# Fitting a nanobody to the helices of a kinesin light chain

An arginine near the tail of the target met the starting nanobody twice, through a salt bridge to one framework residue and a hydrogen bond to the backbone of the next. It belonged to a mostly helical site on a kinesin light chain from the fungal group Leotiomyceta.

Target sequence: METRKAKLGADHPSTLTSIANLASTYRKQGRWEEAEQFYVQVMETRKTKLGADHPSTLASMVNLAFTWESAGRSADAIDLLRTCVIKQEQILGSNHPQTLSNSKTLLVWETMCLTIEARSGSRLRKAG

Starting nanobody: QVQLQESGGGLVQAGGSLRLSCAASGTIFDIQVAGWYRQAPGKERELVAGIISPSTTNYADSVKSRFTISRDNAKNTVYLQMNSLKPEDTAVYYCAALIRTGDIRVYWGQGTQVTVSS

This is the structural model for those sequences.
């Protein structure tokens, strides 16, 4: 990472890929905060260089959403992934493999939240 | 004010079919995700099927290949086609959705009884 960064500059695509790989390693190790910091860096740089709707920017956003979900920040993760899926449907199409995969994950996360709310909300509705 | 209303439940013989409907009423911009849940007596409410788009659906293992979830966005309605019904499918079926009216909020229907006799 540091060698690529020094050679190619902080914003070079190769440097960003190395940072994303490091973030992935931290996420797999359960080091959610460290992974988040690097994914945010990659995402913001790609957004500036390539645009908010570029597939590489969206991939960075998806990785950040998974990191948030793993860290227990489900509401933030769902909001981010929903944004990504909407953009992927527009850019890549509803039947693109990446769109389908992320849409499926979003559906699972959202229906799980509905299930939890139903069990909690049933108790709350009785009280109210 | 948004409300969900289920219909199509009833009594059916094992092996039969029913089609449940869930109509959203009120001023809405979009249904983000919808699902069908069911609750048998003494059991927790469980997901039966969920849908974001025609190409993105999920199903409980117990209903795969027998049930089909679909939606008609022009009518703001979500459907559950239930084929090859079994007595263990007997439950109150609830529609749930995340709906944008300005903010995105969760809505639940009142439920419709499905009874499958052997």
């Amino acid at each position: 990472m540091e060698t690529r960064k020094a050679k190619l500059g902080a914003d070079h695509p190769s440097t960003l890929t190395s940072i994303a790989n490091l973030a992935s390693t931290y996420r797999k190790q359960g080091r959610w905060e460290e992974a988040e910091q690097f994914y945010v860096q990659v995402m913001e740089t790609r957004k500036t260089k390539l645009g908010a709707d570029h597939p590489s920017t969206l991939a960075s956003m998806v990785n950040l959403a998974f990191t948030w979900e793993s860290a227990g920040r489900s509401a933030d993760a769902i909001d981010l992934l929903r944004t990504c899926v909407i953009k992927q449907e527009q850019i890549l199409g509803s039947n693109h493999p990446q769109t389908l995969s992320n849409s499926k994950t979003l559906l699972v996360w959202e229906t799980m939240c509905l299930t939890i709310e139903a069990r909690s909300g049933s108790r709350l509705r009785k009280a109210g | 004010q948004v409300q969900l209303q289920e219909s199509g439940g009833g009594l059916v013989q094992a092996g039969g079919s029913l089609r449940l409907s869930c109509a959203a009423s009120g001023t809405i911009f979009d249904i983000q995700v919808a699902g069908w849940y069911r609750q048998a007596p003494g059991k927790e409410r469980e997901l039966v099927a969920g849908i974001i788009s025609p190409s993105t659906t999920n199903y409980a293992d117990s209903v795969k290949s027998r049930f089909t979830i679909s939606r008609d966005n022009a009518k703001n309605t979500v459907y559950l086609q239930m084929n090859s019904l079994k007595p263990e499918d007997t439950a109150v079926y609830y529609c749930a959705a995340l709906i944008r009216t300005g903010d995105i909020r969760v809505y639940w229907g009142q439920g419709t009884q499905v009874t499958v006799s052997s």

Every structure and binding effect described here was computed, and none was measured. Numbering runs sequentially along each chain, with no antibody scheme, which makes that arginine target R119. Each round applied one or more swaps to the incumbent, the best design so far, and only an improvement was carried forward.

## Round 1: I52->L

I52, in the binder's CDR2, rested against target L106 and L107. The swap was predicted to be neutral. Leucine kept both contacts and reached target S103, while binder L47 lost target T111. The greasy patch apparently accepted either isomer.

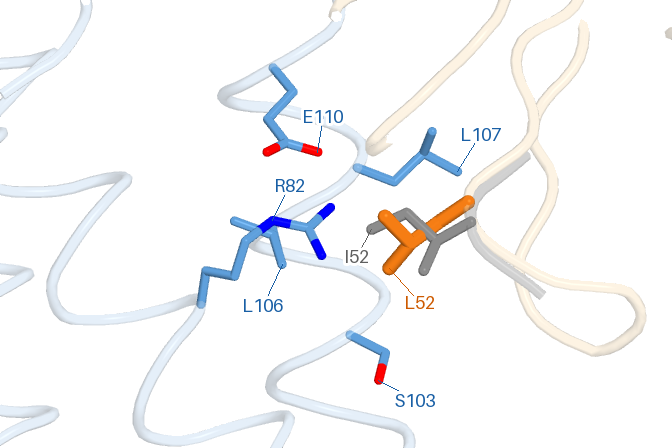
I52->L near target S103, L106 and L107, with the old side chain gray, the new one orange and target residues blue. In every panel, a dashed line is a polar contact in that particular model; the text follows the consensus of the predictions, so the two can differ.

## Round 2: G50->L/N58->S

In CDR2, G50 grazed target L107 and T111, and N58 leaned on target L107. The variant was expected to be a far weaker binder, and no reliable pose emerged. Leucine may have crowded the helix, or serine may have given up useful contact; the pair could not separate these effects.

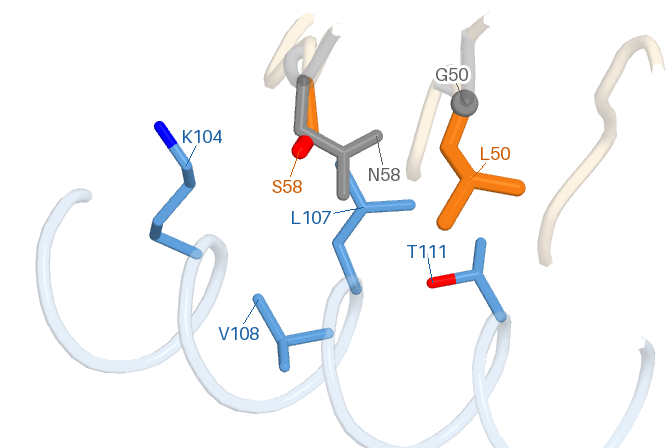
G50->L/N58->S overlaid on the incumbent's pose, near target K104, L107, V108 and T111.

## Round 3: T56->I

CDR2's T56 sat against target S103 and L107. Isoleucine was predicted to be neutral here. It touched the same residues and shares threonine's branched shape, suggesting that the hydroxyl was dispensable.

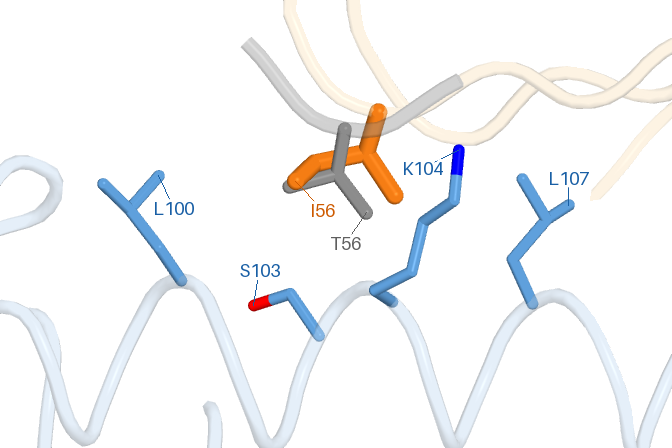
T56->I beside target L100, S103, K104 and L107.

## Round 4: T57->W

Next along CDR2, T57 only brushed target K104 and L107. The predicted effect was neutral. W57 hydrogen-bonded to target K104 through its backbone, which requires no indole ring. Elsewhere, binder D30 gained a salt bridge to target R82 and binder Y37 a hydrogen bond to target T115's backbone, while binder L47 lost target T111.

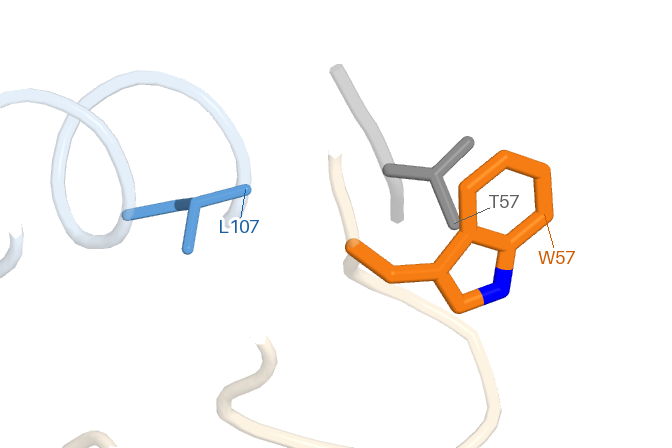
T57->W with target L107.

## Round 5: G50->M

Binder G50, lightly touching target L107 and T111, was now changed alone. Methionine was predicted to be strongly deleterious and left no dependable pose. Together with round 2, this suggested too little room for a large side chain, even a flexible one.

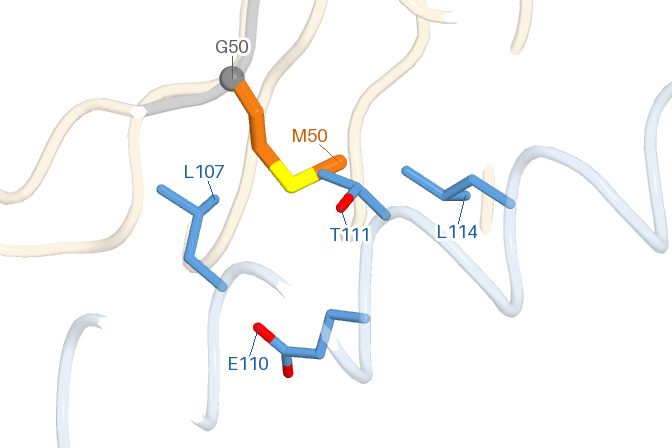
G50->M overlaid on the incumbent's pose, near target L107, E110, T111 and L114.

## Round 6: D30->G

D30, in CDR1, had no lasting contact with the target. The glycine variant was expected to be a stronger binder and became the incumbent. G30 made no steady contact either, so the contacts offered no explanation; altered loop flexibility or charge was a possibility.

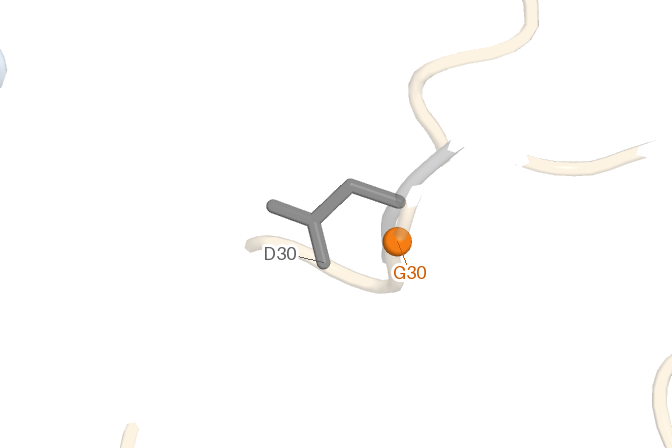
D30->G, with no target residue near enough to draw.

## Round 7: A96->S

At the base of CDR3, A96 skimmed target L114. Adding a hydroxyl was predicted to be strongly deleterious. Serine kept the same faint contact, leaving the drop unexplained, though a polar group may be costly in a sheltered spot beside a leucine.

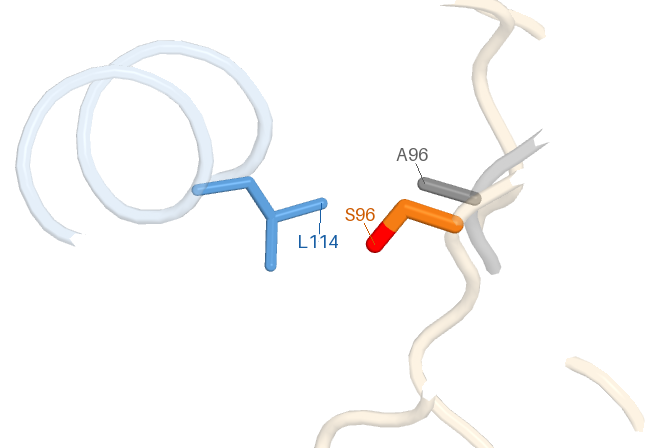
A96->S next to target L114.

## Round 8: T56->K

In this incumbent, binder T56 lay against target S103, K104 and L107. Lysine was expected to make a much weaker binder, and the complex could not be modelled with confidence. Since isoleucine had been tolerated, the likely trouble was lysine's length or its positive charge near target K104.

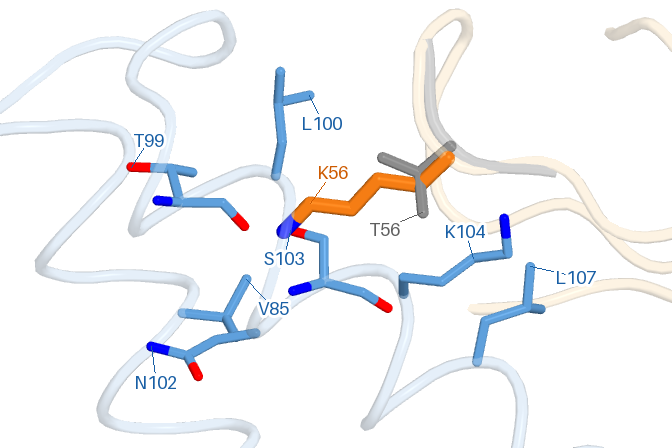
T56->K overlaid on the incumbent's pose, near target L100, S103, K104 and L107.

## Round 9: T56->L/T57->Y

Binder T56 contacted target S103, K104 and L107, while its neighbor T57 grazed the last two. The pair was predicted to be highly deleterious, with no trustworthy pose. Similar residues had been tolerated singly on the starting design. Losing both beta-branched side chains may have unsettled the strand, but neither swap could be blamed alone.

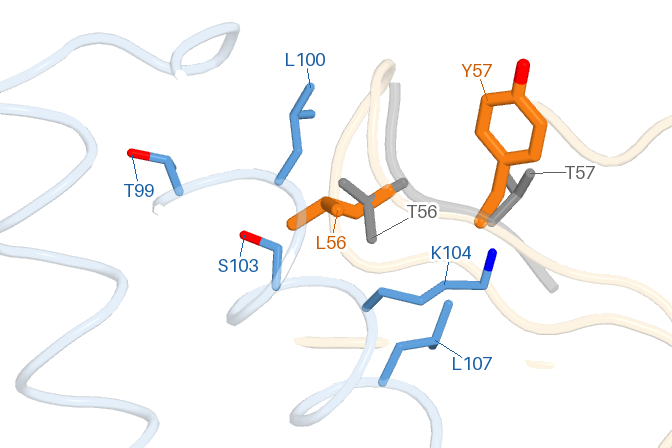
T56->L/T57->Y overlaid on the incumbent's pose, near target L100, S103, K104 and L107.

## Round 10: I51->Y

CDR2's I51 made only glancing contact with target L107. The tyrosine variant was expected to be a far weaker binder and lacked a convincing pose. This position usually faces into a nanobody's core, where a large ring could disturb the loop's support.

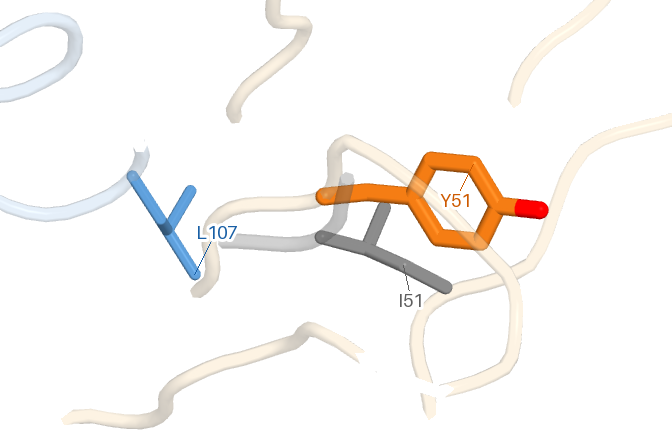
I51->Y with target L107.

## Round 11: I51->R

The same binder isoleucine, at the fringe of target L107, became arginine. This was predicted to be strongly deleterious, and again the pose was uncertain. A long, charged side chain would fit poorly in an inward-facing, hydrophobic position.

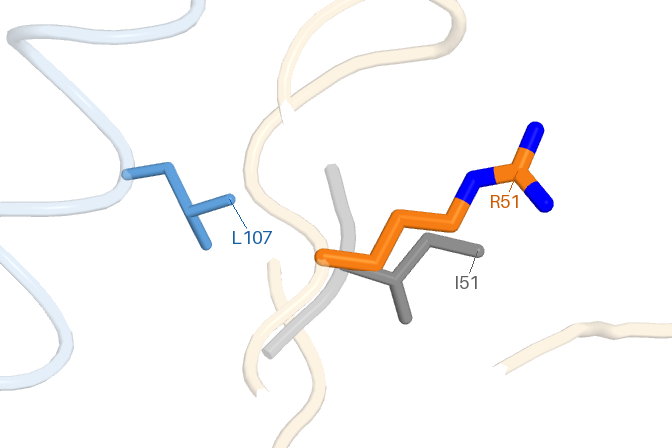
I51->R overlaid on the incumbent's pose, near target L107.

## Round 12: N58->D

Binder N58 rested on target L107. With aspartate, the design was expected to be a weaker binder. The pose shifted, and D58 held no steady contact. The two side chains are nearly the same shape, so the likely cost was placing a charge against a leucine.

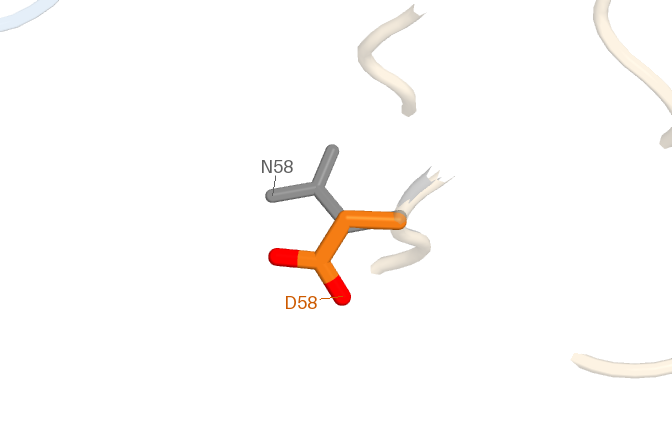
N58->D with the old binder overlaid on the new pose and no target residue near enough to draw.

## Round 13: I51->D

Aspartate took the place of binder I51, which had just brushed target L107. The predicted effect was severely deleterious, with no reliable pose. Aromatic, positive and negative replacements had all fared alike, pointing to a structural role for the isoleucine.

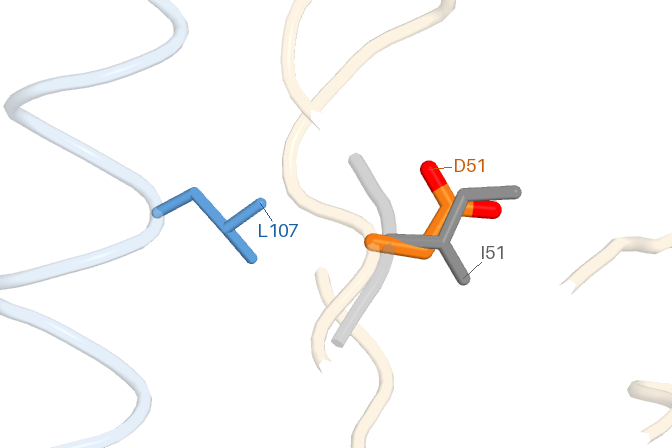
I51->D overlaid on the incumbent's pose, near target L107.

## Round 14: V106->A

V106, in CDR3, pressed against target L114 and E117. Alanine was predicted to be beneficial and joined G30 in the incumbent. It only skimmed those two residues, but binder Q32 gained packing and a hydrogen bond with target E110. Less bulk may have let the nanobody settle better along the helix.

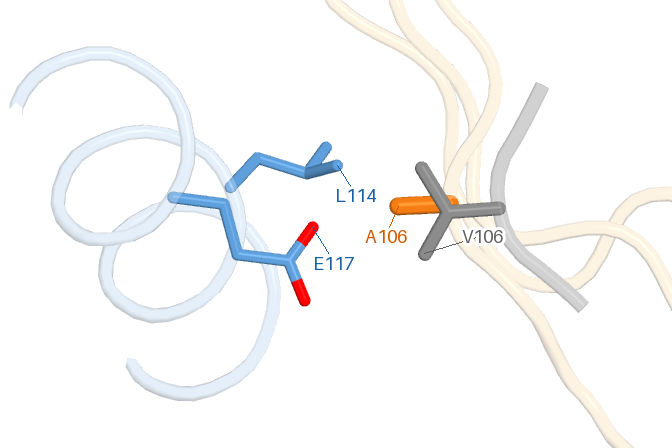
V106->A beside target L114 and E117.

## Round 15: Q32->Y/S55->R

CDR1's Q32 touched target R82 and E110, hydrogen-bonding to the latter, while CDR2's S55 grazed target N95 and L100. The variant was expected to be a stronger binder, and both swaps were kept.

Y32 preserved glutamine's contacts with a broader, stiffer side chain. R55 hydrogen-bonded to target N95 and lay against target L100, a combination suited to arginine's polar tip and long aliphatic stem. Binder Y37, meanwhile, lost its packing with target L114 and its hydrogen bonds to target T115. Either swap, or both, could have supplied the gain.

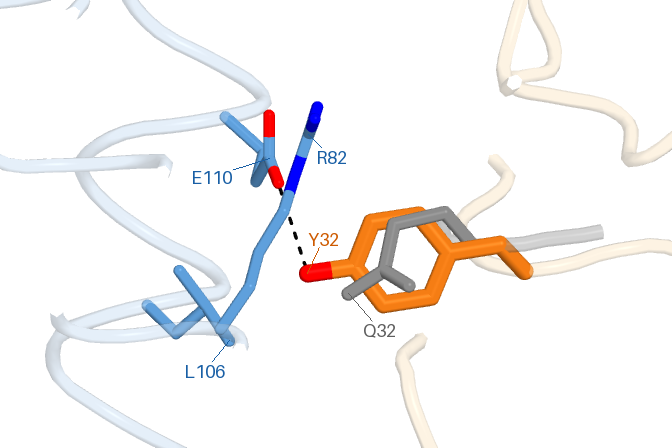
Q32->Y beside target R82, L106 and E110.

## Round 16: I104->L

CDR3's I104 leaned on target R82. The swap was predicted to be neutral. Leucine made only faint contact with the arginine, while binder N58 picked up target K104. Close packing on target R82 from this position seemed to matter little.

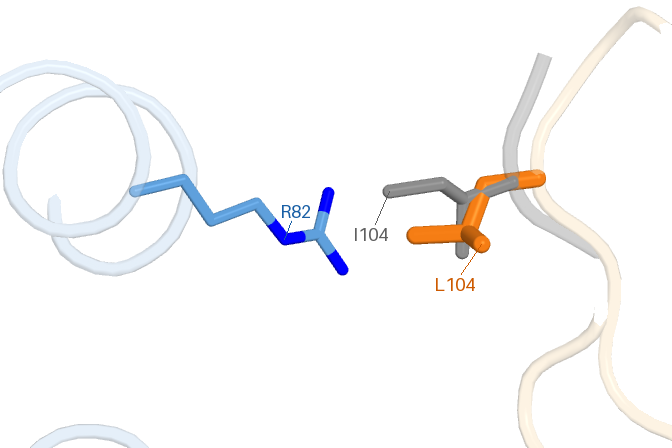
I104->L with target R82.

## Round 17: I52->L

Binder I52 still sat on target L106 and L107. On this newer incumbent, leucine was again predicted to be neutral. It kept both contacts, while binder T56 gained target L107 and binder I104 lost target R82. Hydrophobic coverage appeared to count for more than branching.

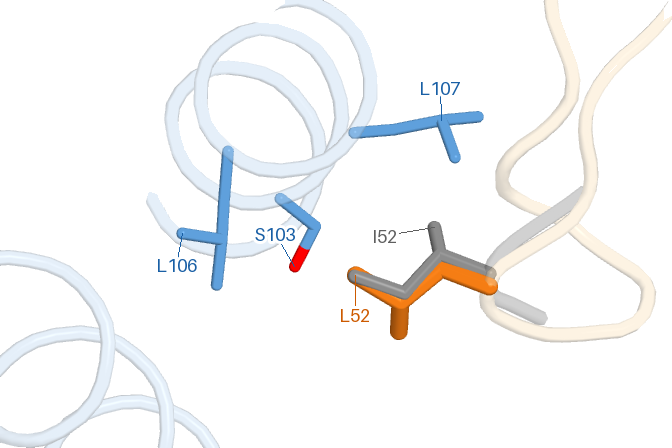
I52->L beside target S103, L106 and L107.

## Round 18: N58->G/I104->L

Binder N58 lay against target L107, and binder I104 against target R82. Together the swaps were predicted to be deleterious. G58 barely reached target K104 and L107, and binder L104 only brushed target R82. Because I104->L alone had been neutral on this incumbent, losing asparagine's contact was the likelier cause.

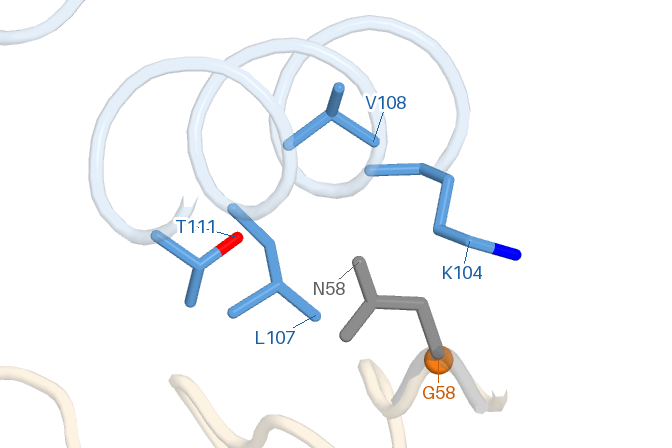
N58->G near target K104, L107, V108 and T111.

## What this target wants from a binder

The best design came from round 15 and carried D30->G/Q32->Y/S55->R/V106->A. It had a confidently modelled interface and was expected to be a far stronger binder than the start.

Final nanobody: QVQLQESGGGLVQAGGSLRLSCAASGTIFGIYVAGWYRQAPGKERELVAGIISPRTTNYADSVKSRFTISRDNAKNTVYLQMNSLKPEDTAVYYCAALIRTGDIRAYWGQGTQVTVSS

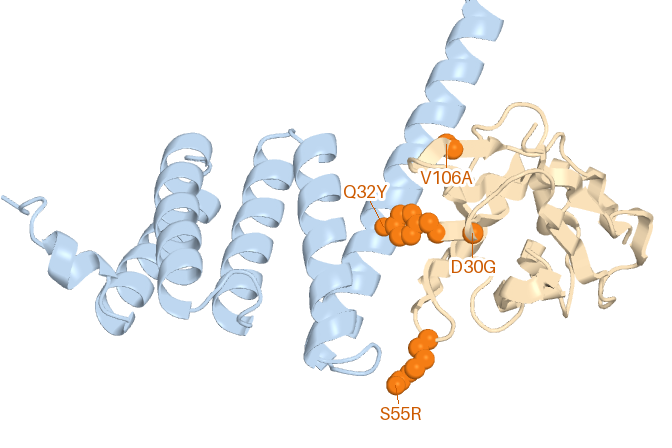
The final complex, with the target pale blue, the binder pale orange and the changed side chains as orange spheres.

The predictions favored a close, uncharged fit around target L106 and L107: isoleucine or leucine at binder position 52, asparagine at 58, and threonine or isoleucine at 56. At the edges, they favored binder Y32 against target R82 and E110 together with binder R55 against target N95 and L100. Small residues were preferred at binder positions 30 and 106.

Other contacts carried the modelled interface but were never varied. Binder V33 and L98 met target E110, framework Y37, L47 and W108 covered the helical stretch from target T111 to A118, and framework E44 and R45 held target R119.

In the binder, the predictions argued against bulk at G50, aromatic or charged replacements for I51, lysine at 56, the L56/Y57 pair, aspartate and probably glycine at 58, and serine at A96. Several of those positions hardly touched the target, so a faint contact was no sign that a residue was free to change.